Interviewer: The site features a valine on a target helix, with greasy binder side chains gathered against it. The target is an AraC family transcriptional regulator from Paenibacillus, possibly just one domain.

Target sequence: MLATVYLSELEQQNERNTIYKVIQYVDREFRNKLKLQDLARQFHINSTYLGQLFRKQTGQGFSEYLNAKRIEEAKSLLKRTQLKISDIAVQVGFSNTDYFIDKFKLIVGVVPSVYKNENKNH

Starting nanobody: QVKLQQSGGGLVQPGGSLRLSCAASESILNNVLLGWYRQAPGNQRELVATIDSGGKAYYADSVKGRFTISRDNAKNTVYLQMNNLEPGDTAVYYCNLIRFLSDDDYDRYWGQGTQVTVSS

How does the nanobody sit?

Designer: Every structure and effect here is computed, and no binding has been measured. Numbering runs sequentially along each chain, with no antibody scheme. The binder's CDR3 covers that valine, Val90, and reaches the target's loop residues Lys33 and Ser95. Its framework meets the target's Arg31, Arg80 and Gln91, and CDR2 lies by Leu83.

Interviewer: What happens with D52N and Y106F in the binder?

Designer: This variant is predicted to bind better and becomes the working design. In CDR3, Phe106 gives up the tyrosine's hydrogen bonds to the target's Gly93 and Phe94 backbone but still lies against Val90 through Ser95, so the ring may matter more than its hydroxyl. CDR2 position 52 has no lasting contact either way. Neither change can take sole credit.

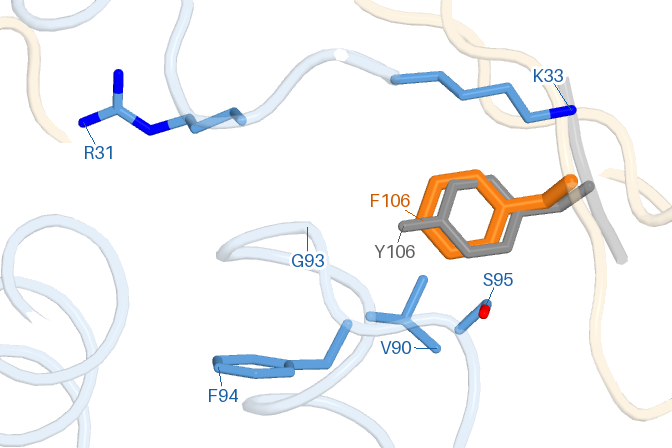
Y106F near the target's Lys33, Val90 and Gly93 to Ser95, with the old side chain gray, the new one orange and target residues blue. Only one of the repeated predictions is pictured each time, with dashes for its possible hydrogen bonds; a bond that most other predictions lack is treated as absent in the text.

Interviewer: And Y58Q with D107N?

Designer: The predicted effect is negative. In CDR2, Gln58 keeps contact with the target's Leu83, loses Gln82 and hydrogen-bonds to Asp87. In CDR3, neutral Asn107 reduces a salt bridge with the target's Lys33 to a hydrogen bond, plausibly costing more than the glutamine adds.

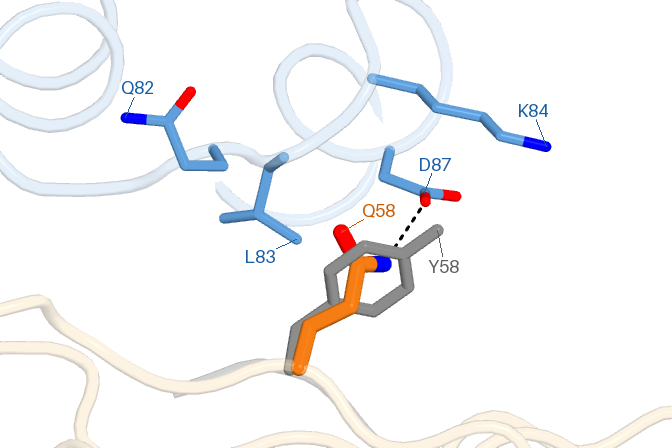
Y58Q beside the target's Gln82, Leu83 and Asp87.

Interviewer: What about Y58N and R108L?

Designer: That variant is expected to be a much weaker binder, and its placement is too uncertain to read contacts. In the working design, CDR3's Arg108 hydrogen-bonds to the backbone of the target's Arg31, Val90 and Gln91. A leucine side chain cannot, though losing Tyr58's contacts may also contribute.

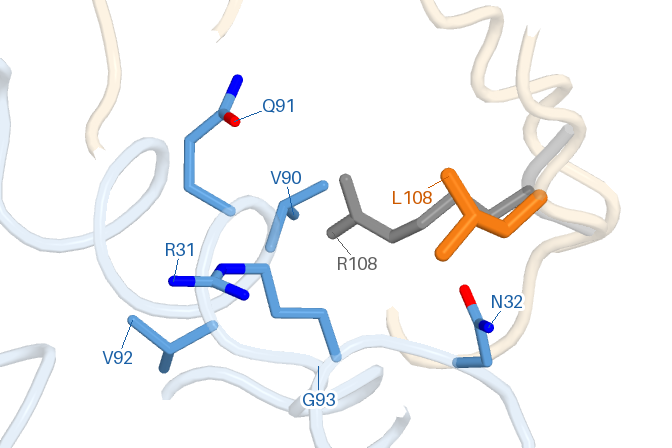
R108L, laid onto the earlier design's pose, near the target's Arg31, Val90 and Gln91.

Interviewer: How do F100S and D104Q fare in CDR3?

Designer: They are predicted to bind worse. Small, polar Ser100 lets go of the target's Val90, as does the binder's Phe106, probably leaving that hydrophobic surface poorly covered. Gln104 keeps a backbone hydrogen bond to the target's Ser95 but loses the aspartate's bond to Asn96.

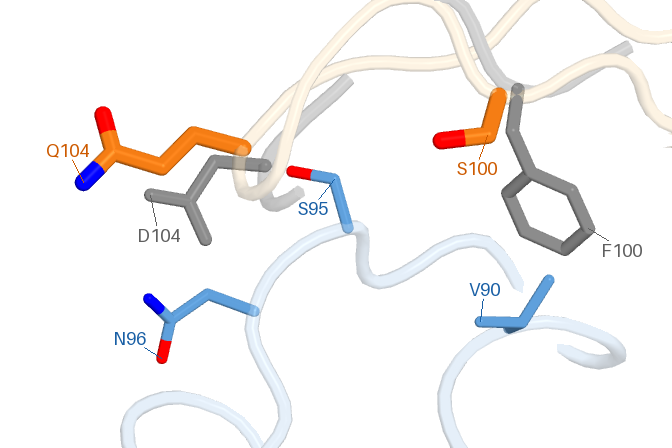
D104Q and F100S with the target's Val90, Ser95 and Asn96.

Interviewer: Suppose the changes are N52D and R108M?

Designer: The predicted effect is strongly negative, with no dependable placement on the target. Methionine is long and flexible but lacks arginine's hydrogen-bond donors. That seems the likelier cause, since the binder's Asn52 has no stable contact to lose, though the changes aren't separated.

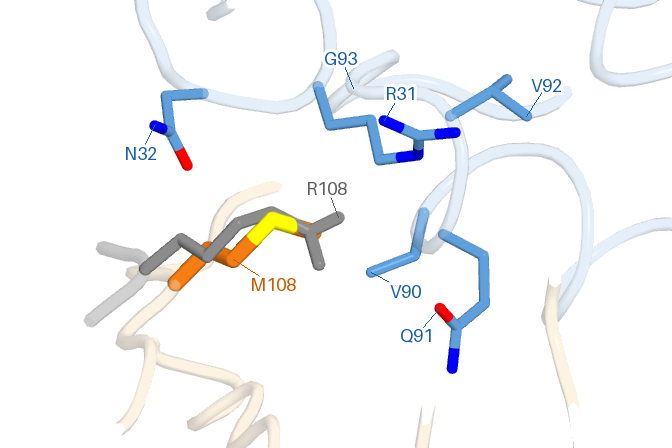
R108M near the target's Arg31, Val90 and Gln91.

Interviewer: What do K56D and Y58S do in CDR2?

Designer: They give what is expected to be a stronger binder, and both carry forward. Ser58 still touches the target's Leu83 while losing Gln82, so an aromatic ring seems dispensable there. Position 56 reverses charge but stays out of regular contact. The contacts don't explain the gain.

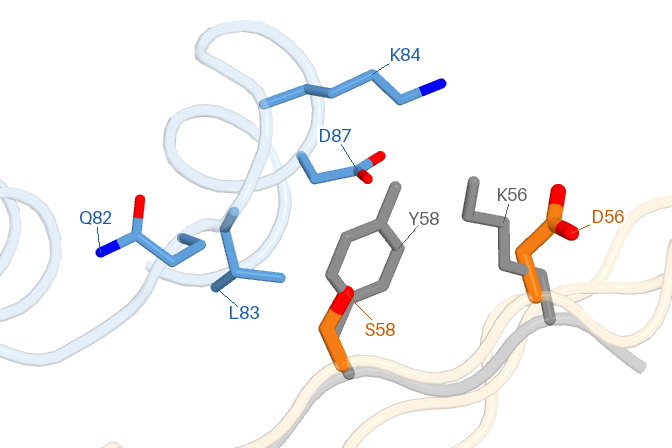
Y58S and K56D with the target's Gln82, Leu83 and Asp87.

Interviewer: What about L33Y with D107N?

Designer: This variant is predicted to bind far worse. The binder's Leu33, in CDR1, only grazes the target's Val90 and Gln91, whereas tyrosine reaches Asp87 and hydrogen-bonds to it. But Asn107 again forfeits the salt bridge to the target's Lys33. The binder's Phe106 also leaves Val90 and Phe94, and its Arg108 no longer rests against Gln91, suggesting a disturbed CDR3.

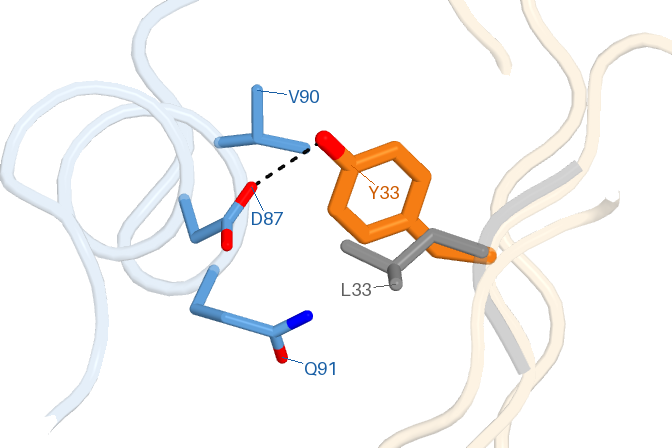
L33Y beside the target's Asp87, Val90 and Gln91.

Interviewer: And L33Y with T50S?

Designer: A much weaker binder is expected, with no trustworthy pose. Thr50, in CDR2, only brushes the target's Leu83 and Gln91, and serine removes just a methyl group. Those faint contacts don't explain so large a drop.

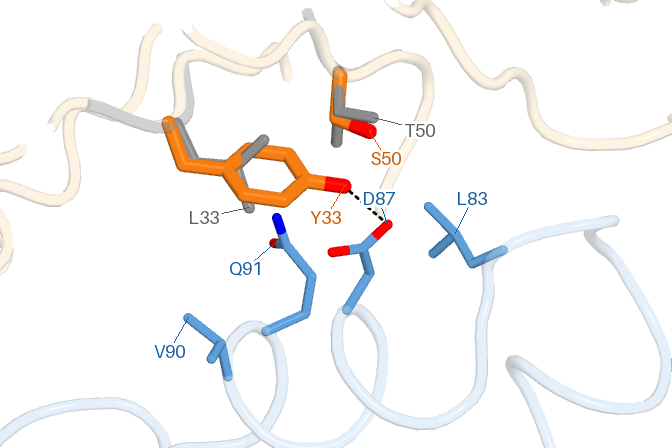
L33Y and T50S with the target's Leu83, Asp87, Val90 and Gln91.

Interviewer: How about I98A and D107E in CDR3?

Designer: The predicted effect is large and negative. Ala98 hardly reaches the target's Val90, which isoleucine covers. Glu107 keeps the charge yet nearly loses the target's Lys33, so length appears to matter too. The binder's Leu33 gains contacts, but its Phe106 and Arg108 lose backbone hydrogen bonds.

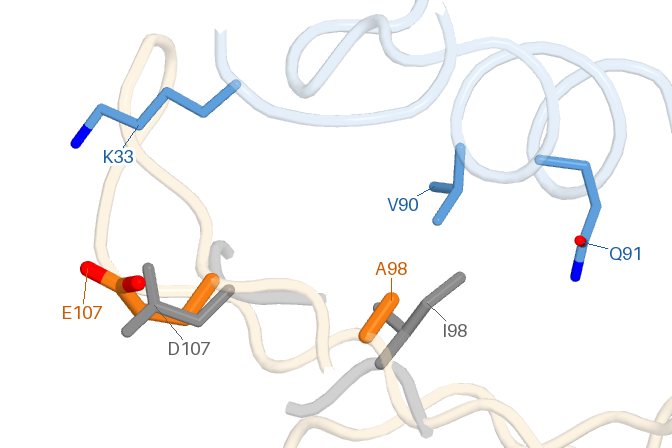
I98A and D107E with the target's Lys33, Val90 and Gln91.

Interviewer: What follows from F100Y and D107S?

Designer: That pair is predicted to bind worse. Tyr100 sits against the target's Val90 as phenylalanine does, while short, uncharged Ser107 loses hold of the target's Lys33. The binder's Leu33 and Thr50 gain contacts and its Arg108 eases off Arg31. The missing salt bridge is the likelier cost.

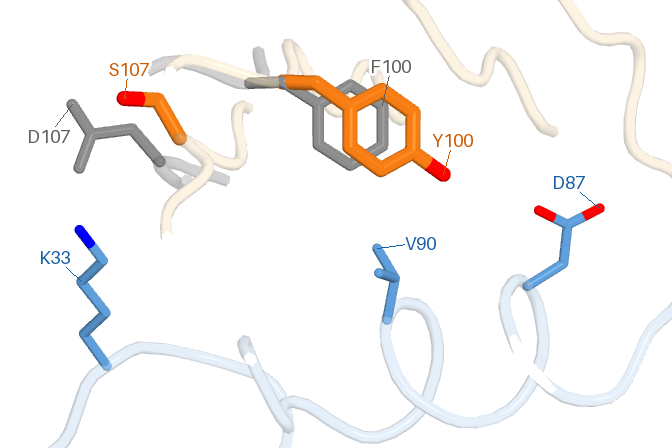
F100Y and D107S with the target's Lys33, Asp87 and Val90.

Interviewer: And L33Y together with F100L?

Designer: It is expected to be a stronger binder and becomes the working design. The binder's Tyr33 hydrogen-bonds to the target's Asp87 and lies against Val90, which Leu100 still covers. The binder's Asn52 now bonds to Asp87, and its Thr50 to Gln91. In exchange, its Asp104 loses Asn96, and its Phe106 loses Val90 and Phe94. Tyr33 fares badly in both variants that retain Phe100, so the smaller leucine may make room for it, although those variants also alter Asp107 or Thr50.

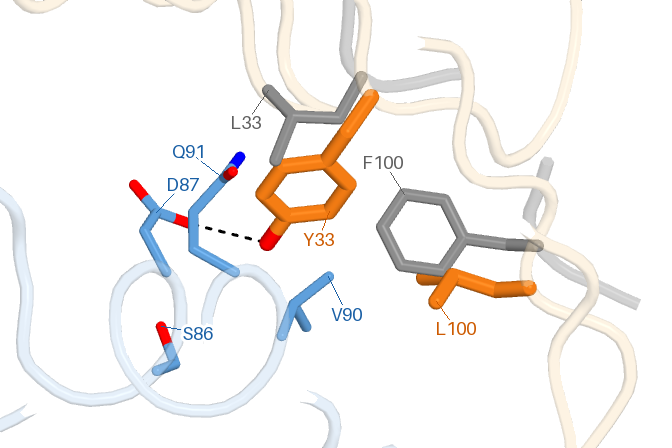
L33Y and F100L with the target's Asp87, Val90 and Gln91.

Interviewer: What about N52Y and F106Y?

Designer: The predicted effect is negative. Tyr106 hydrogen-bonds to the backbone of the target's Arg31 and Gly93, and the binder's Asp104 regains Asn96. Bulky Tyr52, however, loses asparagine's bond to the target's Asp87, which may outweigh those additions.

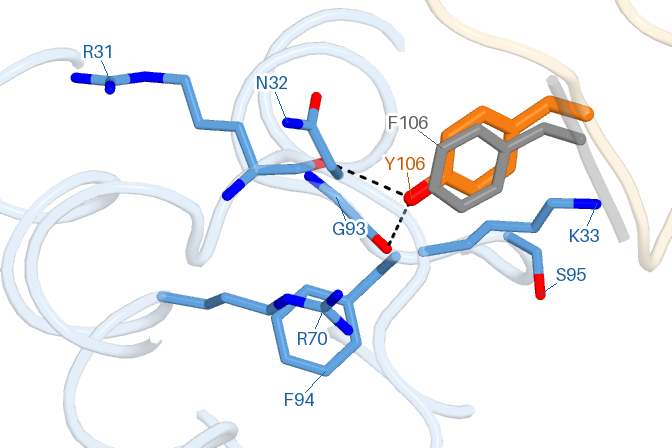
F106Y near the target's Arg31, Lys33, Gly93 and Ser95.

Interviewer: And D104L with R108K?

Designer: This variant is predicted to bind much worse. Lys108 keeps the charge and the bonds to the target's Arg31 and Gln91 backbone but misses Val90, perhaps because one amino group cannot span what arginine's guanidinium does. Leu104 drifts from the target's Ser95, and the binder's Tyr33 loses its bond to Asp87. Either change could be responsible.

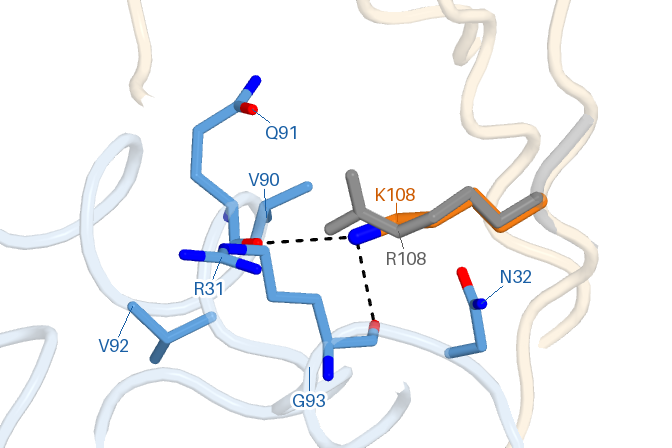
R108K with the target's Arg31, Asn32, Val90 and Gln91.

Interviewer: What do L100I and D103G do in CDR3?

Designer: The predicted effect is about neutral, and the working design stays. Ile100 meets the target's Val90 much as leucine does. Gly103 drops a backbone bond to the target's Ser95, while the binder's Asp104 picks up Asn96, possibly compensating.

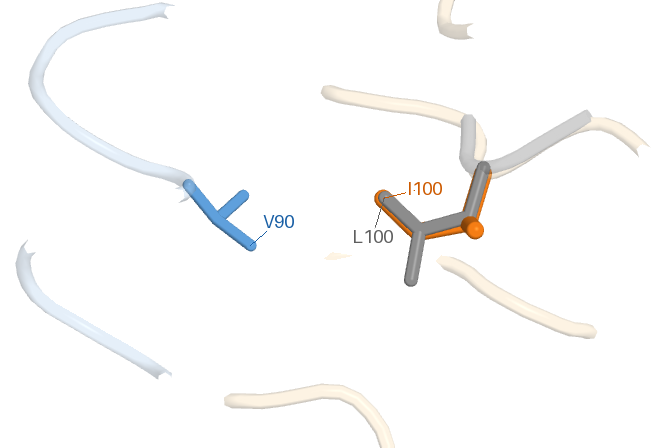
L100I beside the target's Val90.

Interviewer: How about N52Y and R108V?

Designer: A weaker binder is expected. Tyr52 again abandons the target's Asp87. Short, nonpolar Val108 only skims the target's Arg31 and Asn32 and makes none of arginine's hydrogen bonds. The binder's Asp104 gains Asn96, apparently too little to make up for that.

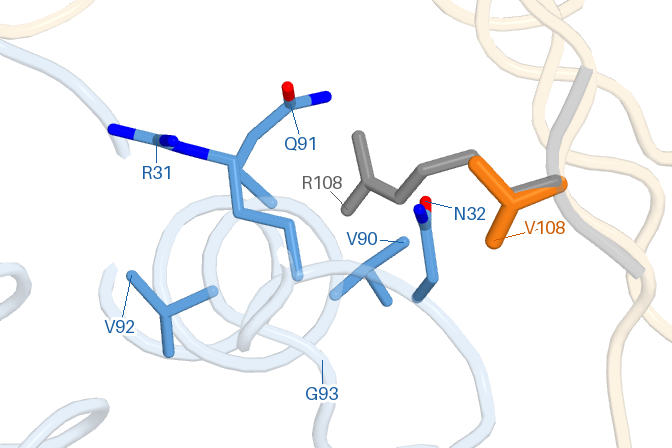
R108V near the target's Arg31, Asn32, Val90 and Gln91.

Interviewer: Which design comes out best overall?

Designer: The one carrying L33Y, D52N, K56D, Y58S, F100L and Y106F. It is predicted to bind far better than the start, with a confidently modelled interface.

Final sequence: QVKLQQSGGGLVQPGGSLRLSCAASESILNNVYLGWYRQAPGNQRELVATINSGGDASYADSVKGRFTISRDNAKNTVYLQMNNLEPGDTAVYYCNLIRLLSDDDFDRYWGQGTQVTVSS

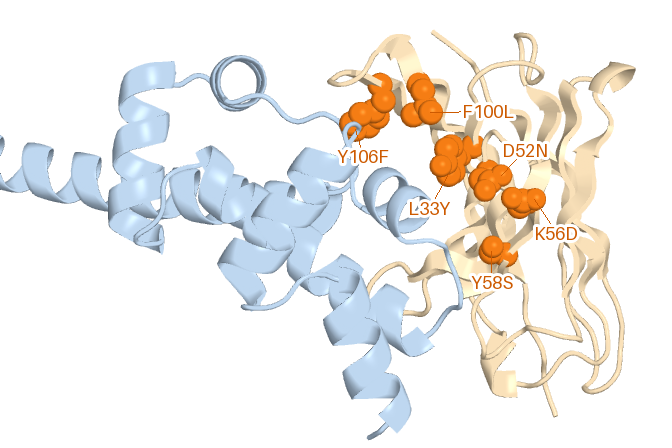
The whole final complex, with the target pale blue, the binder pale orange and side chains that differ from the start as orange spheres.

Interviewer: So what does this target want from a binder?

Designer: The predictions favor arginine at binder position 108, bonding to the backbone of the target's Arg31, Val90 and Gln91, and aspartate at 107, pairing with the target's Lys33. Every variant replacing either is predicted to bind worse, even with the charge preserved, though each includes another change.

They also favor hydrophobic cover for the target's Val90, from the binder's Ile98 and a leucine or isoleucine at 100. The target's Asp87 suits hydrogen-bond donors, Asn52 and Tyr33, with the tyrosine favored only alongside an aliphatic residue at 100. The binder's Phe106 lies against the target's loops, Asp104 holds Ser95, and serine suffices at 58. Framework residues Tyr37, Arg45, Leu47, Asp61 and Trp110 complete the interface but are never varied. The predictions discourage small residues at 98 or 100, tyrosine at 52, and replacing Asp104, Asp107 or Arg108.